Scientist: The starting design is a 64-residue minibinder against plasmid replication protein RepB from Pseudomonadaceae.

The target is: MQEIYSEEEMRKALGLVETRPKKARAEASQPVRYTIVELSVRKGGAGLPLRFEHRSRSISKVTAQLEAEKEAKRLGYQVWALLDIRQI

The binder is: SREFARAAQEHFDIFFERHRHSLSVEQMEAFANQMVRNGARSAEELALLMELRRRFLERVRADQ

A model of the two together, with the target as the first chain:
Amino acid sequence: MQEIYSEEEMRKALGLVETRPKKARAEASQPVRYTIVELSVRKGGAGLPLRFEHRSRSISKVTAQLEAEKEAKRLGYQVWALLDIRQI
Amino acid sequence: SREFARAAQEHFDIFFERHRHSLSVEQMEAFANQMVRNGARSAEELALLMELRRRFLERVRADQ
């Protein structure tokens, strides 16, 4: 399992995160992980089953799954099942 | 139809391959139940998904 992070690091570099003391900034460097969620979905109408992938900044698998399902529904997909959750 | 069954079989295969060594039989069954419960839009699709579920669970148990 890779312990790499890039998106959180980019946001810090751009000043998009809170400027107050950050939790891990002064004490320890810990890789930011992404949670990848893959869903089995079906576009509305008579569509065939498809794979849908969502990349979440949350380390909570439950939160990441809810994000993925919400995004799939926003884009017009119906969610069949969770295919995979992995952290990178 | 045949295209539906093939595409659905692919999703069962992906889940099995990725999780066969890490998830319990109960978790594998929960996935299969989700596919059946949420995937069918006709009686024909339901019958196909039920057969795919049966085969999937047979593979899961044989893998134990």

How does it sit?

Colleague: Every structure and outcome here is computed rather than measured. The binder's three helices meet the target's strands and an adjoining loop. Binder F4, M35 and L49 gather around target W80, while binder F15 and F31 cover target L83. Binder H11 hydrogen-bonds to target S40, and binder R18 forms salt bridges with target E38 and D84.

Scientist: Would a variant with N38R and R59K be preferred over the start?

Colleague: Yes, it is predicted to bind better, and both mutations carry forward. Binder loop residue 38 loses its hydrogen bond to target W80's backbone but still rests against that residue. Position 59, in helix 3, makes no lasting contact either way. The contacts don't explain the gain.

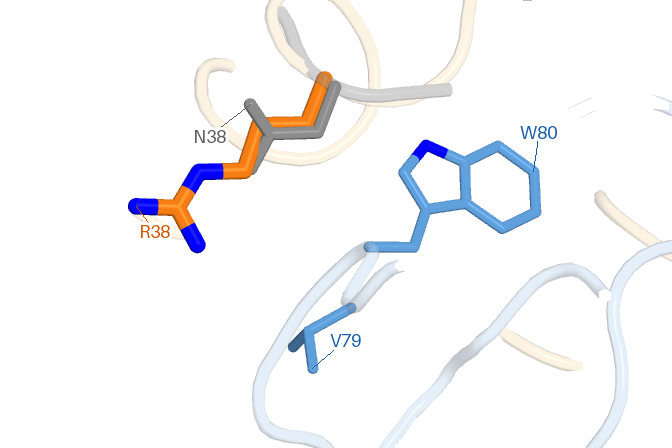
N38R beside target V79 and W80, with the old side chain gray, the new one orange and target residues blue. These views use one predicted model apiece and draw its polar contacts as dashes; the description keeps to bonds found in a majority of the models.

Scientist: True or false: adding H11V and G39Y leaves binding about equal?

Colleague: False; predicted binding is far worse, and no reliable pose emerges. Valine cannot make histidine's hydrogen bond to target S40, and tyrosine may strain the loop where glycine's backbone bonds to target R42. Either could be responsible.

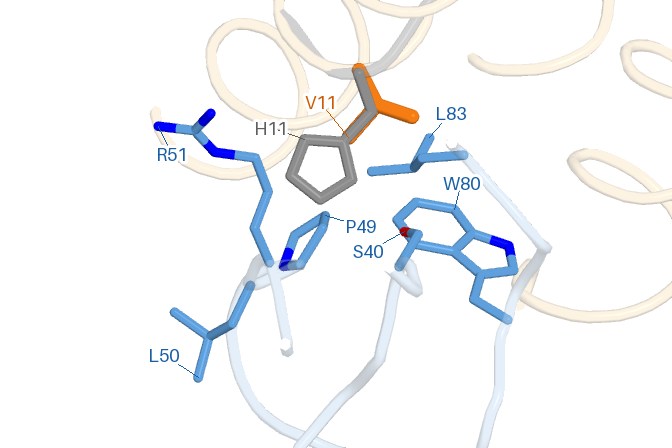
H11V laid onto the earlier pose, near target S40, P49, L50 and R51.

Scientist: I'm deciding whether to order R18W. Better or worse?

Colleague: Worse; modelled binding drops sharply. Tryptophan lies against target R51 but gives up the salt bridges to target E38 and D84, suggesting that this helix 1 position needs positive charge.

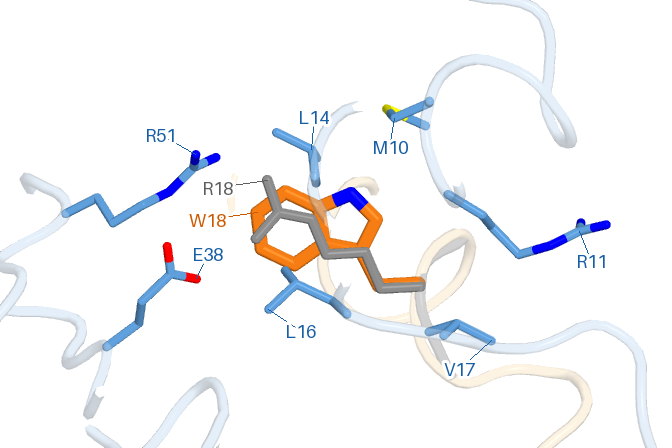
R18W, with the old binder laid onto the new pose, showing target residues including E38 and R51.

Scientist: Does L49R retain, exceed or fall short of the binding of the best design so far?

Colleague: It exceeds it in the prediction, so it stays. Like leucine, this helix 3 arginine touches target W80, perhaps adding a cation–aromatic attraction. The gain comes despite the like charge of nearby target R42 and the loss of hydrogen bonds from binder G39 and R41 to target R42 and Q78, respectively.

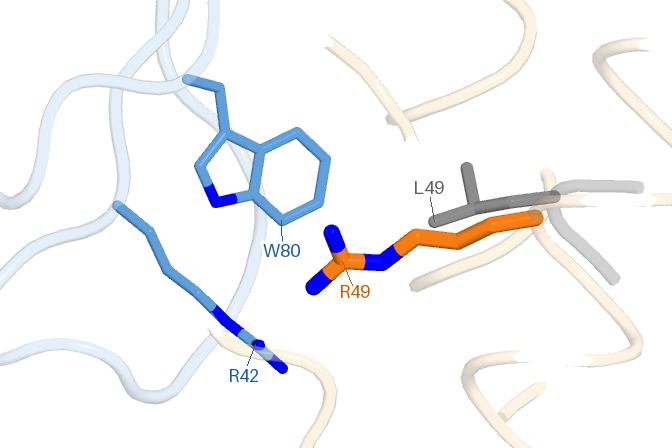
L49R beside target R42 and W80.

Scientist: Is R18Y with R38I worse than the best design so far?

Colleague: Yes, it is predicted to be far worse, with no dependable placement. Tyrosine cannot replace the salt bridges to target E38 and D84, a plausible cause. But binder R38, which touches target W80 and bonds to target V79's backbone, changes too.

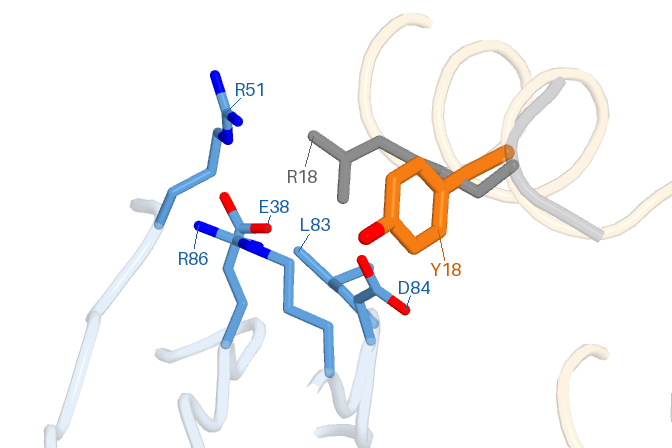
R18Y laid onto the earlier pose, near target E38, R51, D84 and R86.

Scientist: What is the effect of R41Y with R49L?

Colleague: Negative, and strongly so in the model. Binder loop residue 41 trades contact with target A46 for packing against target R42 and W80, hydrogen-bonding to the latter. Leucine still touches target W80, and binder M35 and R38 gain backbone hydrogen bonds there. Undoing the helpful L49R may contribute; added contacts guarantee nothing.

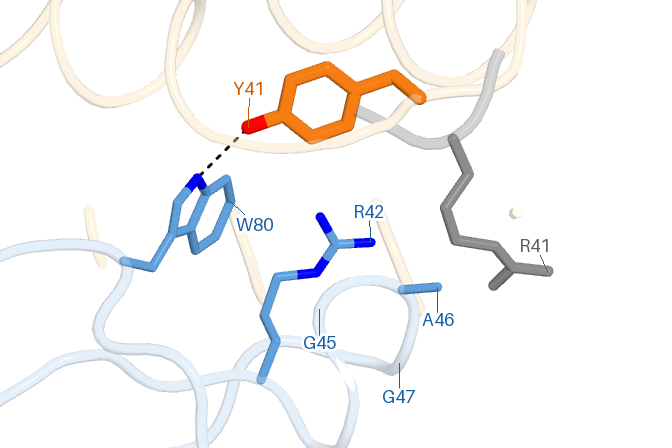
R41Y near target R42, A46 and W80.

Scientist: Would M35F be preferred for engaging the target?

Colleague: No, the best design so far is expected to bind better. Either side chain meets target W80 and A81 from helix 2, but binder F31 loses touch with target A81. The rigid ring may fit less easily than flexible methionine.

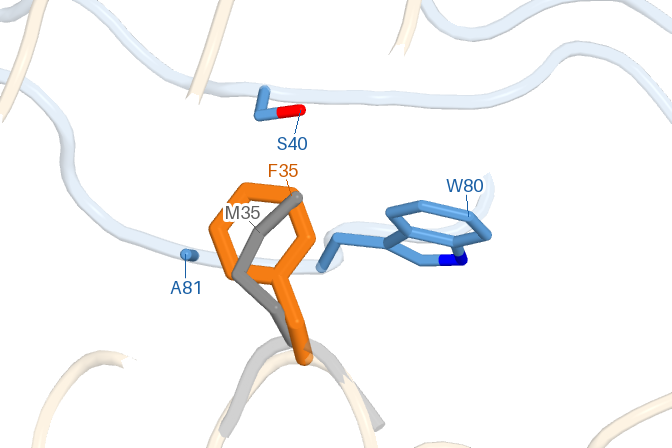
M35F, with the old binder laid onto the new pose, near target S40, W80 and A81.

Scientist: Suppose I claim that F15E with R38F binds about as well as the best design so far.

Colleague: False; computed binding is far worse, and the pose is uncertain. Glutamate puts charge where phenylalanine covers hydrophobic target L83, which is probably costly. R38F also removes the side chain that bonds to target V79's backbone, so the cause isn't isolated.

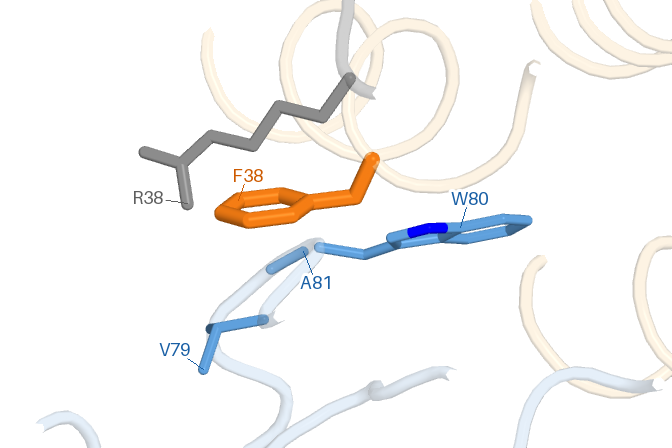
R38F laid onto the earlier pose, near target V79, W80 and A81.

Scientist: If I order F4L with F31L, should I expect better or worse binding?

Colleague: Much worse, by prediction, with no convincing pose. Binder F4 lies against target R42, P49 and W80, and binder F31 against target A81 and L83. Leucine is also hydrophobic, so size or aromatic shape probably matters in at least one place.

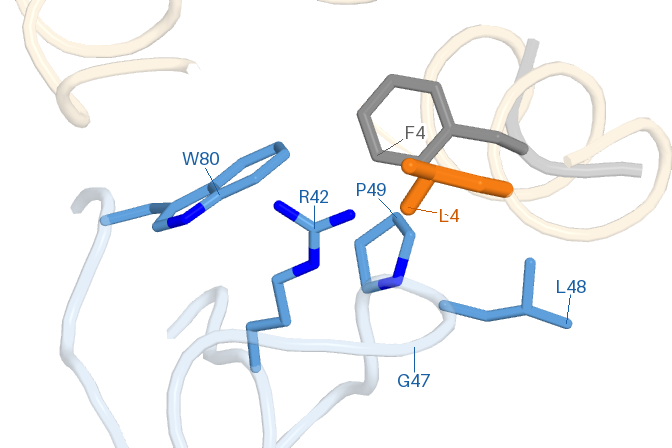
F4L laid onto the earlier pose, near target R42, P49 and W80.

Scientist: Does F15Y with R38N match, exceed or fall short of the best design so far?

Colleague: It exceeds it in predicted binding, and both mutations are kept. Tyrosine preserves the packing against target L83. The restored asparagine only grazes target Q78, V79 and W80, giving up arginine's hydrogen bond, while binder G39 regains its backbone bond to target R42. The loop may sit more comfortably, but neither mutation can take sole credit.

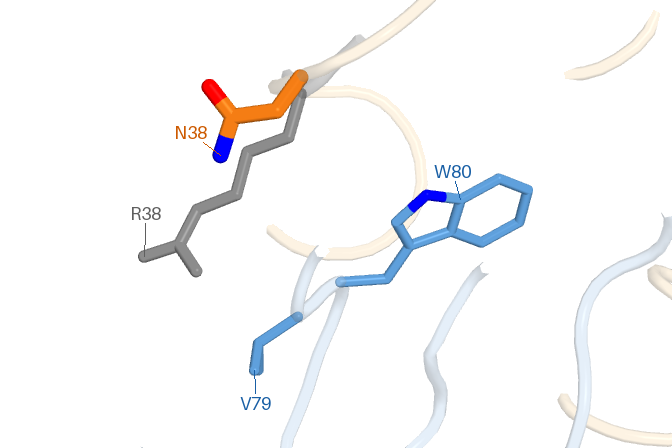
R38N beside target V79 and W80.

Scientist: Is a variant with H11I and G39P worse?

Colleague: Yes, far worse in the model. Isoleucine touches target S40 and P49 but loses histidine's hydrogen bond and its reach to target L50 and R51. Proline, which lacks a backbone NH, loses the bond to target R42 and just brushes target Q78. Both losses could matter.

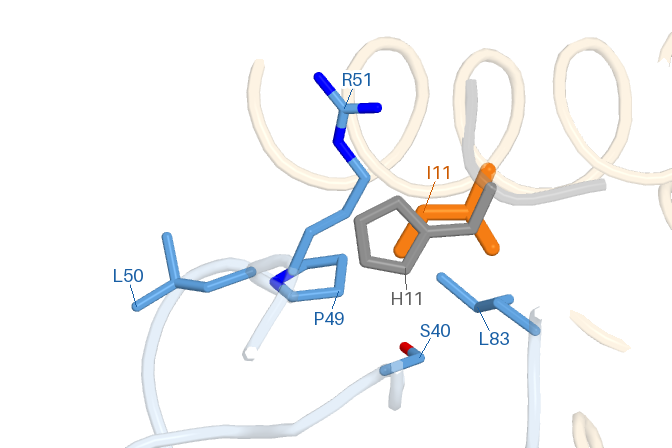
H11I near target S40, P49, L50 and R51.

Scientist: And H11I with R49L?

Colleague: Negative, with a large predicted drop. Isoleucine fits against target S40, P49, L50 and L83 without a hydrogen bond, and leucine scarcely reaches target W80, where arginine packs. Binder N38 gains contacts with target Q78 and W80, apparently too little to compensate.

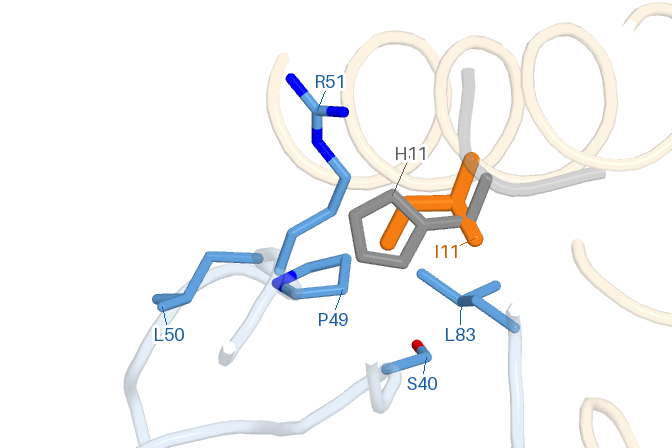
H11I beside target S40, P49, L50 and L83.

Scientist: Would A62K be preferred over the best design so far?

Colleague: No; their predicted binding is about the same, so alanine stays. Neither residue steadily contacts the target from this spot in helix 3. Binder E3 loses contact with target L48 at little apparent cost.

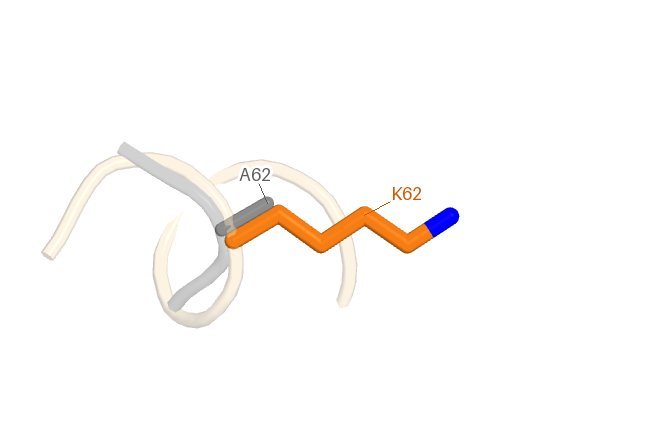
A62K, with no target residue close enough to draw.

Scientist: True or false: R6E with N38R leaves binding about unchanged?

Colleague: False; it is computed to be far worse. Binder position 6 has no lasting contact before or after. Arginine 38 leans on target W80, which asparagine only skims, but binder G39 loses its bond to target R42 and binder F4 leaves target L48. A loop rearrangement or the charge reversal could be responsible.

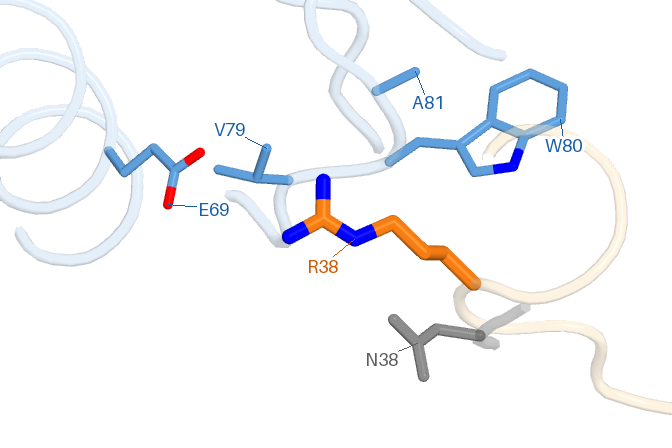
N38R with target E69, V79, W80 and A81.

Scientist: I'm considering ordering H11I with Q64A. Better or worse?

Colleague: Worse; expected binding falls steeply. Of histidine's contacts, isoleucine keeps only target P49. The binder's last residue has no steady contact in either form, which points toward H11I without proving it.

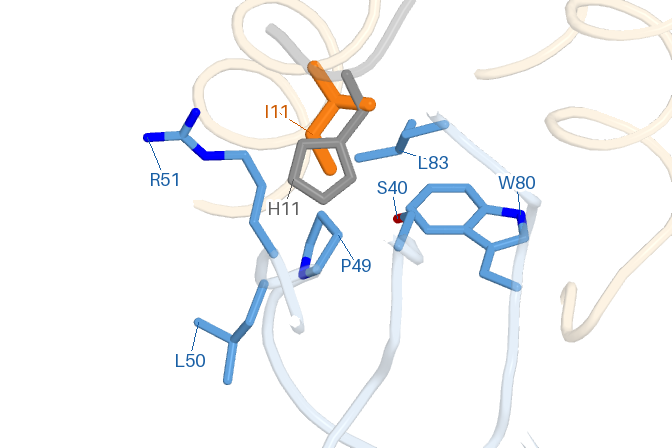
H11I near target S40, P49, R51 and W80.

Scientist: Does N38R with V60I retain, exceed or fall short of the binding of the best design so far?

Colleague: It falls short in the prediction. Arginine again makes fuller contact with target W80 than asparagine does, while binder position 60 stays out of steady contact. These contacts don't account for the decline.

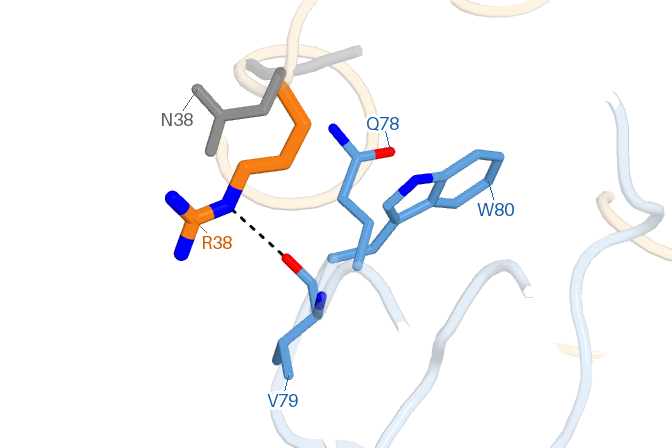
N38R, with the old binder laid onto the new pose, near target Q78, V79 and W80.

Scientist: Which design is best overall?

Colleague: The one carrying F15Y, L49R and R59K. It is predicted to bind far better than the start, with a confidently modelled interface.

Its sequence is: SREFARAAQEHFDIYFERHRHSLSVEQMEAFANQMVRNGARSAEELALRMELRRRFLEKVRADQ

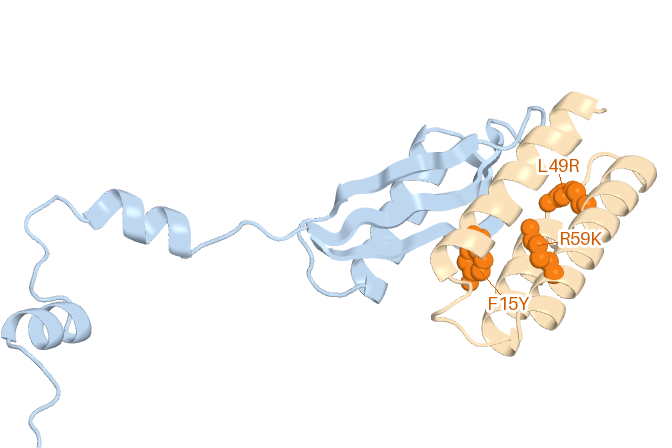
The final complex, with the target pale blue, the binder pale orange and the side chains of F15Y, L49R and R59K as orange spheres.

Scientist: So what does this target want from a binder?

Colleague: The predictions favor hydrophobic cover over target P49, W80, A81 and L83, supplied by aromatic residues at binder positions 4, 15 and 31 and a flexible methionine at 35. They also favor specific polar partners: binder R18 for target E38 and D84, binder H11 for target S40, and binder R49 against target W80. In the binder's loop, they lean toward N38 and G39, although the evidence at 38 is mixed.

They disfavor aromatic replacements at binder 18 and 35, aliphatic residues at 11, negative charge at 15 and bulky or rigid residues at 39. At the interface, single mutations support only the preferences at 18, 35 and 49; the rest are inferred from paired changes.